The binder covered a surface of helices, strands and connecting loops on a DtxR-family iron-dependent repressor from Sharpea, whose sequence here may represent a single domain. The binder was a nanobody of 126 residues, numbered sequentially rather than by an antibody scheme. Every structure and binding outcome was computed, and none was measured.

Target sequence: MEERHLTESEEDYLESVLMITKEKGVCHSVDIVNHLQHRKSSVSVALSKLEEKGYLRKEGRDIILSDAGMKAAMHVYERHLFFKNTLMELGIDENQAEEEACAIEHDISDDTFRRIQARVQELRGEQ

Starting binder: QVQLVESGGGLVQPGGSLRLSCAASGSISKYLAIGWYRQAPGKQRELVAHILGRVNTFYADSVKGRFTISRDNAKNTVYLQMNSLKPEDTAVYYCNEVRPRGYGDDDYVSEEYSSWGQGTQVTVSS

A model of the two together, with the target as the first chain:
């Protein structure tokens, strides 16, 4: 795969920046440390690599998604919420649904996700 | 259930300023990604700026340095401050949730923003 594809770890970081920003209004590295339970040094390295790749920038302590970073983060977040909510709708408890959604969201192609999403919407609309 | 209502447009001379408001009615998630778009006659609607949270902003190249987007969560309002206005900024301006190009719009979580409002007209003429 070419470098423009994000690793699971990179996607988790971008999604975390999005989620923290949505919740708190701004994202700092300590928020990511607390959210992902990763070491400060690991978070620092990951953020620097994502900045180098053009997915985010640092403005003082603020971590700002670029346009590309927002698109990537929202893509992962959309998949996460879709799978988590669908699993919970099937009766899976929230903690398990969260864990399994995270595992699924990185490994499924966009085409496959869109087909699943469309089918689920069709079934919900008919019921 | 949440609607976004645009206001603040008007007629202004080149070089002038206007401040647009995007007021949310009803309860919303904390920090939706909200964008300002514009549509000139005969052209497609284009994204002008967006904001996520309080500080995560993006601007189209045509407006960088002249426009500033901001959010006041206490008032449930997103603003677009437009300075140094040019005739080419003449358009109807709309606010809506930002949806990235290339993703489907079948968002099971964000059904609160379903359609475009009436917009607010900005006219820049000498």
């Amino acid at each position: 795969m070419e470098e423009r594809h994000l690793t699971e770890s990179e996607e988790d970081y971008l999604e975390s920046v999005l989620m923290i920003t949505k919740e708190k209004g701004v994202c700092h590295s300590v928020d990511i440390v607390n959210h992902l339970q990763h070491r400060k040094s690991s978070v620092s390295v990951a953020l620097s690599k994502l900045e180098e790749k053009g997915y985010l920038r640092k403005e003082g302590r603020d971590i700002i998604l670029s346009d590309a970073g927002m698109k990537a983060a929202m893509h992962v977040y959309e998949r996460h919420l879709f799978f988590k909510n669908t699993l919970m709708e099937l009766g899976i408890d929230e903690n398990q649904a969260e864990e399994e959604a995270c595992a699924i969201e990185h490994d499924i192609s966009d085409d496959t996700f869109r087909r699943i999403q469309a089918r689920v919407q069709e079934l919900r609309g008919e019921q | 259930q949440v609607q976004l209502v645009e206001s603040g447009g008007g007629l202004v001379q080149p070089g002038g300023s206007l401040r647009l408001s995007c007021a949310a009615s009803g309860s919303i998630s904390k920090y939706l990604a909200i964008g300002w778009y514009r549509q000139a006659p005969g052209k497609q609607r284009e994204l002008v700026a967006h904001i996520l949270g309080r500080v995560n902003t993006f601007y189209a190249d045509s407006v960088k340095g002249r426009f500033t987007i901001s959010r006041d969560n206490a008032k449930n309002t997103v603003y677009l401050q437009m300075n140094s206005l040019k005739p080419e900024d003449t358009a109807v301006y709309y606010c809506n949730e930002v949806r990235p190009r290339g993703y489907g719009d079948d968002d099971y979580v964000s059904e609160e923003y379903s359609s475009w409002g009436q917009g607010t007209q900005v006219t820049v003429s000498s």

Among the starting binder's three variable loops, CDR1 placed Tyr31 against target residues Lys22 to Gly25. CDR2 spanned the target's Leu18 to Gly25 region and its Ile64 to Met70 region, while CDR3 reached target Lys71, Met74 and His75. Each variant was built from and compared with the reference, the best design up to that point.

## Variant 1: positions 32 and 106

Changing binder leucine 32 to proline and aspartate 106 to glutamate was a predicted downgrade to binding. Neither original residue had a steady target contact, yet the variant could not be placed reliably on the target. Proline may have distorted CDR1, but the contacts did not explain the result.

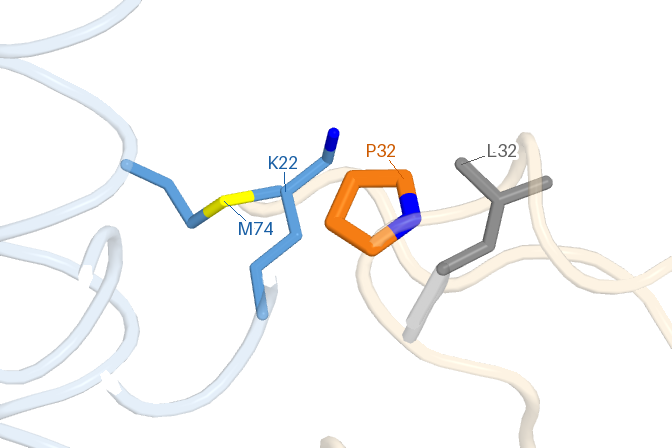
Leucine 32 to proline near target Lys22 and Met74, with the old side chain gray, the new one orange and target residues blue. Each close-up shows one of several predicted models, with close polar atoms joined by dashes; the description keeps to bonds found in a majority of the models.

## Variant 2: position 54

Binder arginine 54 to glycine, modelled against the target, gave a large loss in affinity. In CDR2, Arg54 had hydrogen-bonded to the backbone of target Lys24 and lain against target Gly25, with which it shared a backbone-to-backbone hydrogen bond. No dependable complex emerged with glycine, whose flexibility may have loosened the loop presenting that backbone.

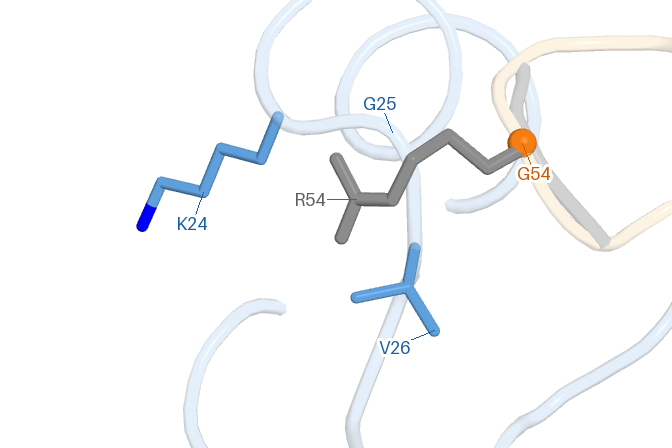
Arginine 54 to glycine beside target Lys24, Gly25 and Val26.

## Variant 3: position 98

The binder bearing valine 98 to glutamate was predicted to bind far worse than the reference. Val98, in CDR3, had only grazed target Met70 and Met74, and the variant's placement was uncertain. A carboxylate was probably costly beside these nonpolar side chains, where it would lose water without finding a partner.

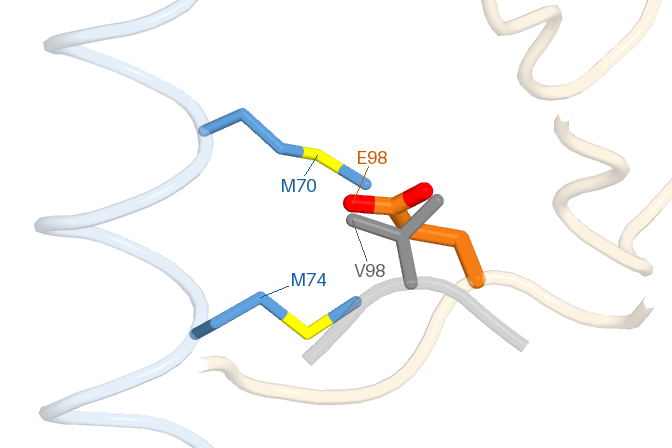
Valine 98 to glutamate near target Met70 and Met74.

## Variant 4: positions 52, 103 and 108

Changing binder leucine 52 to glutamine, tyrosine 103 to serine and tyrosine 108 to glutamate was a large predicted downgrade. Leu52 had rested against target Leu18, Thr21 and Lys22, and Tyr103 against target Lys71 and His75, while Tyr108 had no steady partner. No reliable arrangement was found. Reduced nonpolar contact was a plausible cause, though no single substitution could be blamed.

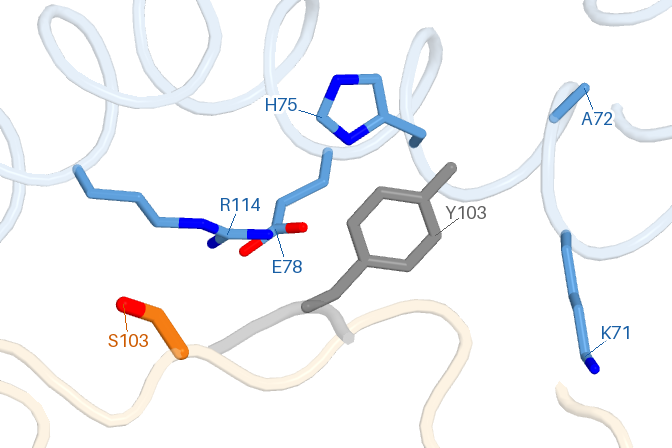
Tyrosine 103 to serine, overlaid on the reference pose, near target Lys71, His75 and Glu78.

## Variant 5: positions 30 and 56

Binder lysine 30 to leucine with asparagine 56 to valine produced a large computed loss in affinity. Lys30 had no persistent contact, but Asn56 had lain along target strand residues Ile64 and Leu65 and hydrogen-bonded to the Leu65 backbone. Valine has no polar side-chain group to offer a backbone, which may help explain why the variant lacked a trustworthy pose.

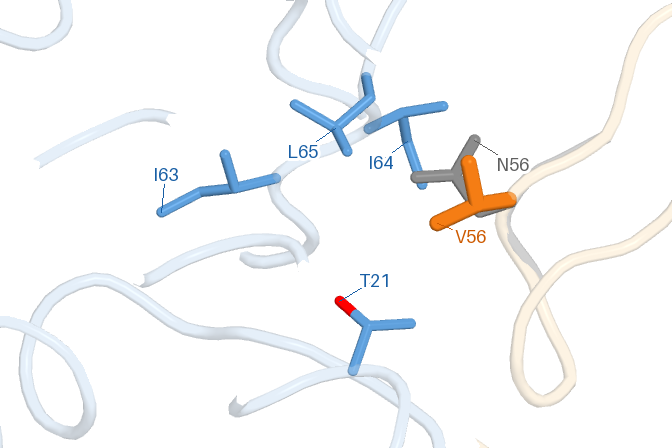
Asparagine 56 to valine, overlaid on the reference pose, beside target Ile64 and Leu65.

## Variant 6: positions 55 and 101

With valine 55 to serine and arginine 101 to tyrosine, the binder was expected to hold the target far less well. Binder Val55 had covered target Ile64, whereas Arg101 had no stable contact. The complex could no longer be modelled with confidence. Serine would cover an isoleucine poorly, but its effect was not separated from the CDR3 change.

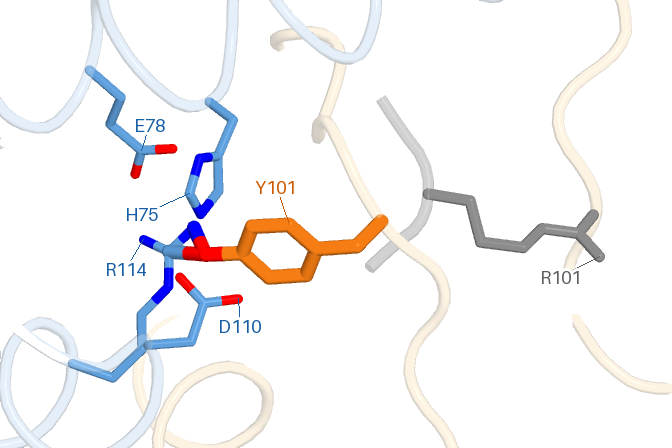
Arginine 101 to tyrosine near target His75, Glu78, Asp110 and Arg114.

## Variant 7: positions 52 and 106

Changing binder leucine 52 to isoleucine and aspartate 106 to tyrosine was a large downgrade to predicted binding. The variant had no well-defined position on the target. Isoleucine preserved the nonpolar character that Leu52 had presented to target Leu18, Thr21 and Lys22, and Asp106 had no regular partner, so the contacts offered no clear explanation.

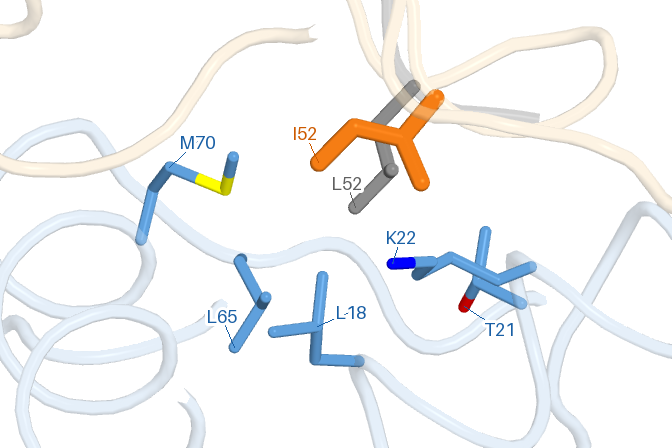
Leucine 52 to isoleucine among target Leu18, Thr21, Lys22 and Met70.

## Variant 8: positions 31, 55 and 103

Binder tyrosine 31 to glutamate, valine 55 to leucine and tyrosine 103 to tryptophan together gave a loss in modelled affinity. The pose shifted. Glu31 touched target Lys22 and formed a backbone hydrogen bond with it, but gave up the tyrosine's contacts with target Glu23 to Gly25. Leu55 reached target Asp62 as well as Ile64, and Trp103 moved from target Lys71 and His75 to Met70 and Met74.

Binder Asn56 gained target Met70, but binder His50, Leu52 and Arg54 lost their packing against target Met70, Leu18 and Gly25, respectively. The new contacts apparently did not compensate for this disturbance of CDR2.

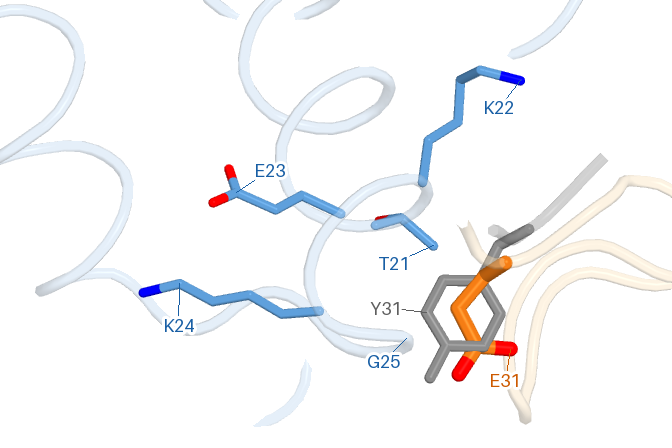
Tyrosine 31 to glutamate beside target residues Thr21 to Gly25.

## Variant 9: positions 30, 53 and 58

The binder bearing lysine 30 to glutamate, glycine 53 to isoleucine and phenylalanine 58 to leucine was predicted to bind far worse. Binder Lys30 had no steady partner, Gly53 had brushed target Thr21 and Gly25, and Phe58 had rested on target Asp67. No credible pose resulted. Isoleucine may have crowded the space at position 53, although it was not tested alone.

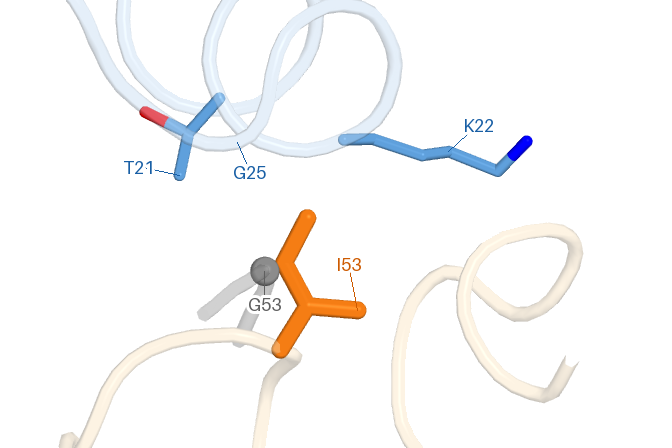
Glycine 53 to isoleucine near target Thr21, Lys22 and Gly25.

## Variant 10: position 30

Binder lysine 30 to glutamine was about neutral for predicted binding. Neither residue engaged the target steadily, yet the pose shifted. Binder Tyr31 lost target Lys22, Lys24 and Gly25, while binder Leu32 gained target Lys22 and Tyr77, and binder Tyr103 reached target Arg4. These changes appeared to balance, and the starting design remained the reference.

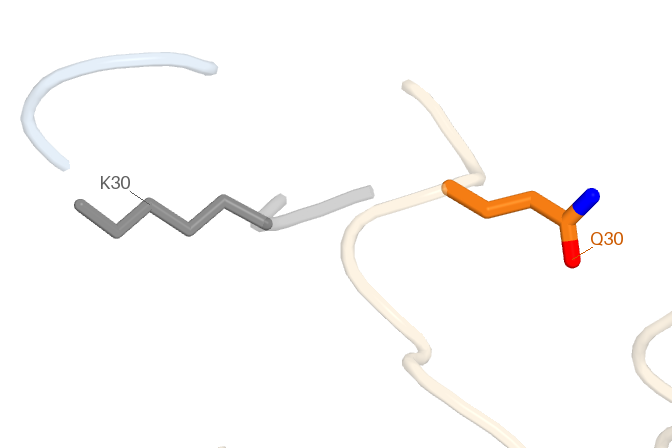
Lysine 30 to glutamine, with the old binder overlaid on the new pose and no target residue close enough to draw.

## Variant 11: position 58

Binder phenylalanine 58 to asparagine, modelled against the target, gave a gain in affinity. The CDR2 ring had lain against target Asp67. Asn58 instead hydrogen-bonded to target Arg57 and the backbone of target Leu65, and touched target Ser66. The backbone of binder Thr57 also gained a hydrogen bond to target Arg57. An amide, able to both donate and accept hydrogen bonds, probably suited this polar patch better than a ring. This variant became the reference.

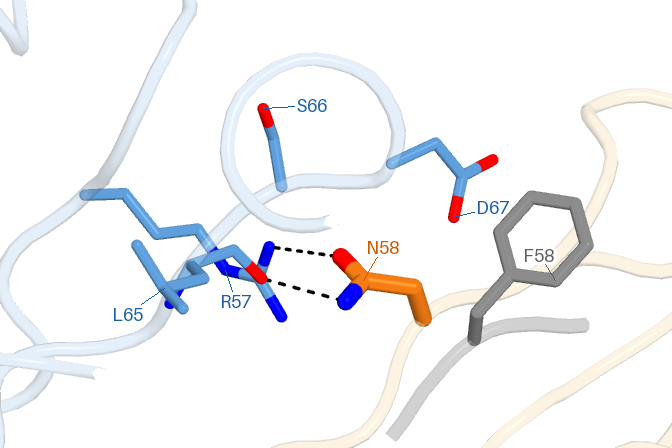
Phenylalanine 58 to asparagine among target Arg57, Leu65, Ser66 and Asp67.

## Variant 12: positions 53 and 56

With glycine 53 to aspartate and asparagine 56 to aspartate, the binder was expected to bind far worse than the reference. The variant could not be positioned reliably. Binder Asp53 added bulk and charge where glycine had skimmed target Thr21 and Gly25, while Asp56 lacked the amide donor that may have served the target Leu65 backbone. Either could have been responsible.

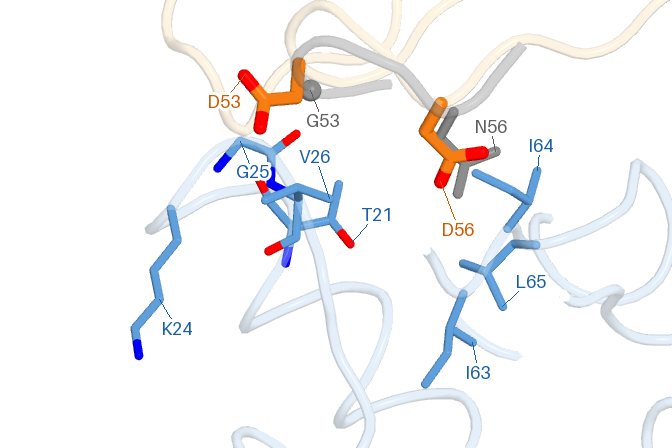
Glycine 53 and asparagine 56 to aspartate, overlaid on the reference pose, near target Thr21, Gly25, Ile64 and Leu65.

## Variant 13: positions 54 and 103

Changing binder arginine 54 to leucine and tyrosine 103 to lysine left predicted binding about the same, and neither substitution was kept. Leu54 lost the hydrogen bond to target Lys24 but retained the packing and backbone hydrogen bond with target Gly25. Lys103 left target Lys71 and His75 and only grazed target Asp110 and Arg114. Together with the glycine result, this suggested that position 54 needed a side chain, though not necessarily a charged one.

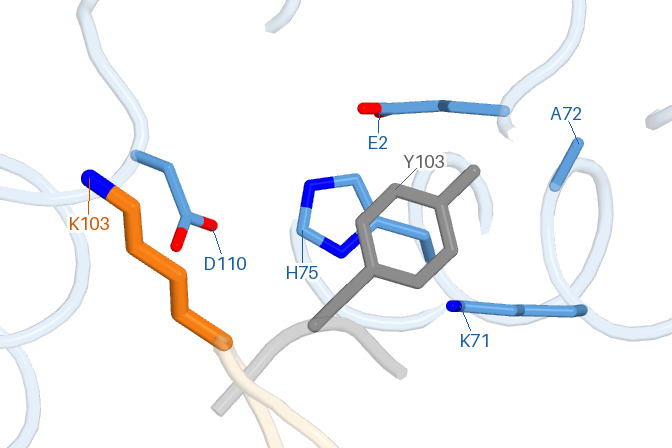
Tyrosine 103 to lysine near target Lys71, His75 and Asp110.

## Variant 14: positions 31 and 108

Binder tyrosine 31 to alanine with tyrosine 108 to asparagine produced a computed gain in affinity. Ala31 kept only a faint contact with target Lys22, in place of the tyrosine's coverage of Lys22 to Gly25. Asn108 lost the tyrosine's marginal contact with target Gln121. These losses did not explain the improvement, and neither substitution could be credited alone. Both entered the reference.

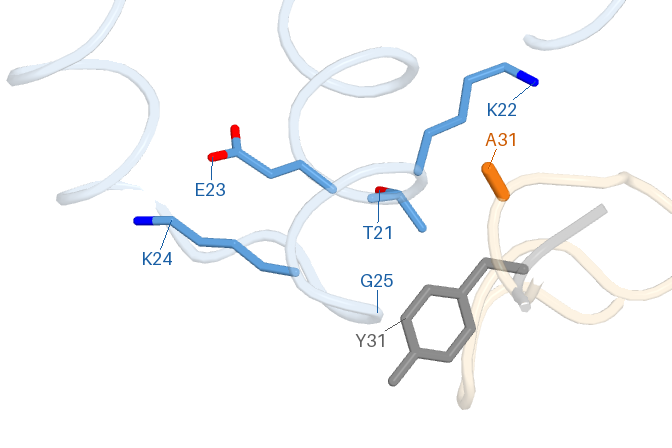
Tyrosine 31 to alanine beside target residues Thr21 to Gly25.

## Variant 15: positions 56 and 107

The binder bearing asparagine 56 to glutamine and aspartate 107 to glycine was predicted to bind worse than the reference. Gln56 preserved the contacts with target Ile64 and Leu65, including the hydrogen bond, and reached target Met70. Position 107, in CDR3, had no steady contact before or after. Binder Asn58 lost its hydrogen bond to target Arg57, which may have contributed to the decline.

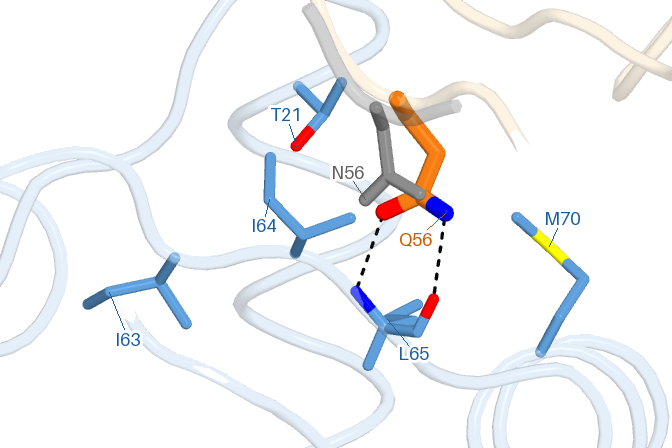
Asparagine 56 to glutamine near target Ile64, Leu65 and Met70.

## Variant 16: position 31

Binder alanine 31 to aspartate was essentially neutral for modelled binding and was not retained. Asp31 sat more closely against target Lys22 and hydrogen-bonded to it through the binder backbone. No salt bridge appeared despite the opposite charges, and the added contact seemed to be worth little.

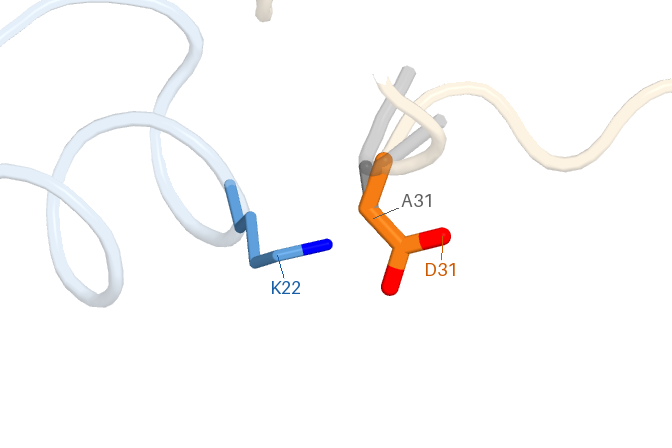
Alanine 31 to aspartate beside target Lys22.

## Variant 17: position 56

Binder asparagine 56 to glutamine, alone, gave a large predicted loss in affinity. Gln56 kept the hydrogen bond to the target Leu65 backbone but exchanged target Ile64 for Thr21, while binder Tyr103 gained target Met70. The longer side chain may have fitted the strand poorly in this setting, although the modest contact changes did not account for the size of the loss.

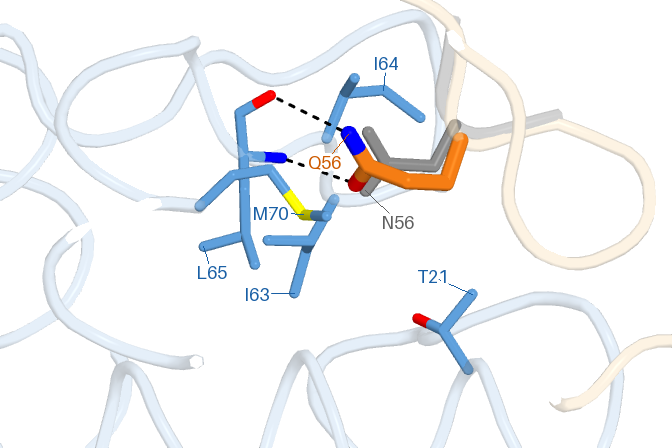
Asparagine 56 to glutamine near target Thr21, Ile64 and Leu65.

## Variant 18: positions 31, 52 and 56

With alanine 31 to tyrosine, leucine 52 to valine and asparagine 56 to glutamine, the binder was predicted to bind better than the reference, which it replaced. Binder Tyr31 only brushed target Lys22, as alanine had. Val52 kept target Leu18 and Thr21 but touched Lys22 in place of Met70, which Leu52 had contacted in the reference. Gln56 lay against target Ile64, Leu65 and Met70 and kept the Leu65 hydrogen bond.

Binder Asn58 gained contact with target Met70 and a hydrogen bond to target Asp67. Against this, binder Thr57 and Asn58 lost their bonds to target Arg57, binder Val55 left target Asp62, and binder Asp61 approached the like-charged target Asp67. Because glutamine alone had been unfavorable, its effect appeared to depend on its neighbors. The smaller valine may have made room for it, but no variant isolated that pairing.

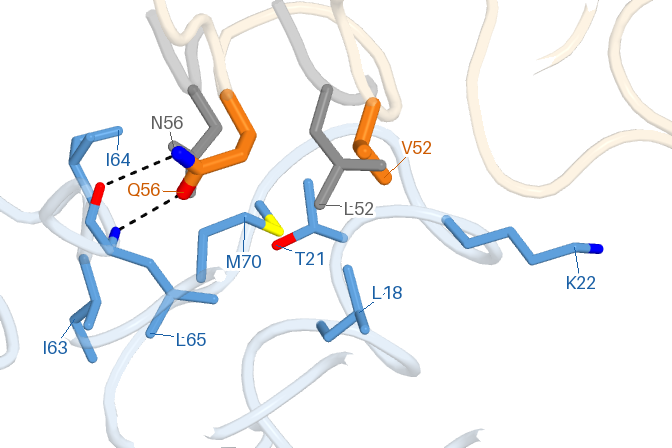
Leucine 52 to valine and asparagine 56 to glutamine among target Leu18, Thr21, Lys22, Ile64, Leu65 and Met70.

## The resulting design

Variant 18 was the best overall, with a confidently modelled interface and far better predicted binding than the start. It carried Val52, Gln56, Asn58 and Asn108, with position 31 restored to tyrosine.

Final binder: QVQLVESGGGLVQPGGSLRLSCAASGSISKYLAIGWYRQAPGKQRELVAHIVGRVQTNYADSVKGRFTISRDNAKNTVYLQMNSLKPEDTAVYYCNEVRPRGYGDDDNVSEEYSSWGQGTQVTVSS

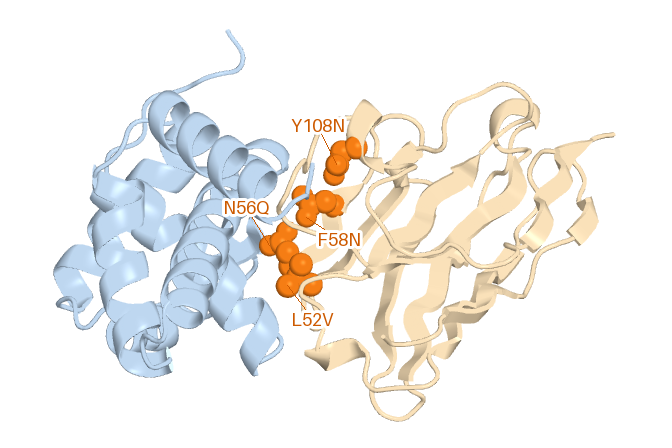
The final complex, with the target pale blue, the binder pale orange and side chains that differ from the start as orange spheres.

## What the predictions favored

The predictions favored an interface centered on CDR2, with nonpolar binder residues at 52, against target Leu18 and Thr21, and at 55, against target Val26 and Ile64. Binder positions 54 and 55 made backbone hydrogen bonds to target Gly25, and arginine or leucine appeared acceptable at 54. An amide was favored at binder position 56, facing the target Leu65 backbone, with glutamine advantageous only alongside Tyr31 and Val52. Asparagine at 58, on the polar patch around target Asp67, was the only substitution to improve predicted binding alone.

Around this core, binder Leu32, His50, Pro100 and Tyr103 covered the target's helical surface, including Met70, Met74 and Tyr77. Binder Arg101 hydrogen-bonded to target Gln121, and framework Lys64 formed a salt bridge with target Asp67. Binder positions 30 and 31 tolerated some variation.

The predictions argued against glycine at binder position 54, glutamate at 98 beside the target methionines, and glutamine at 56 on its own. Less certainly, because they came only in combinations, they disfavored proline at 32, anything larger than glycine at 53, polar residues at 52 or 55, and loss of the amide at 56.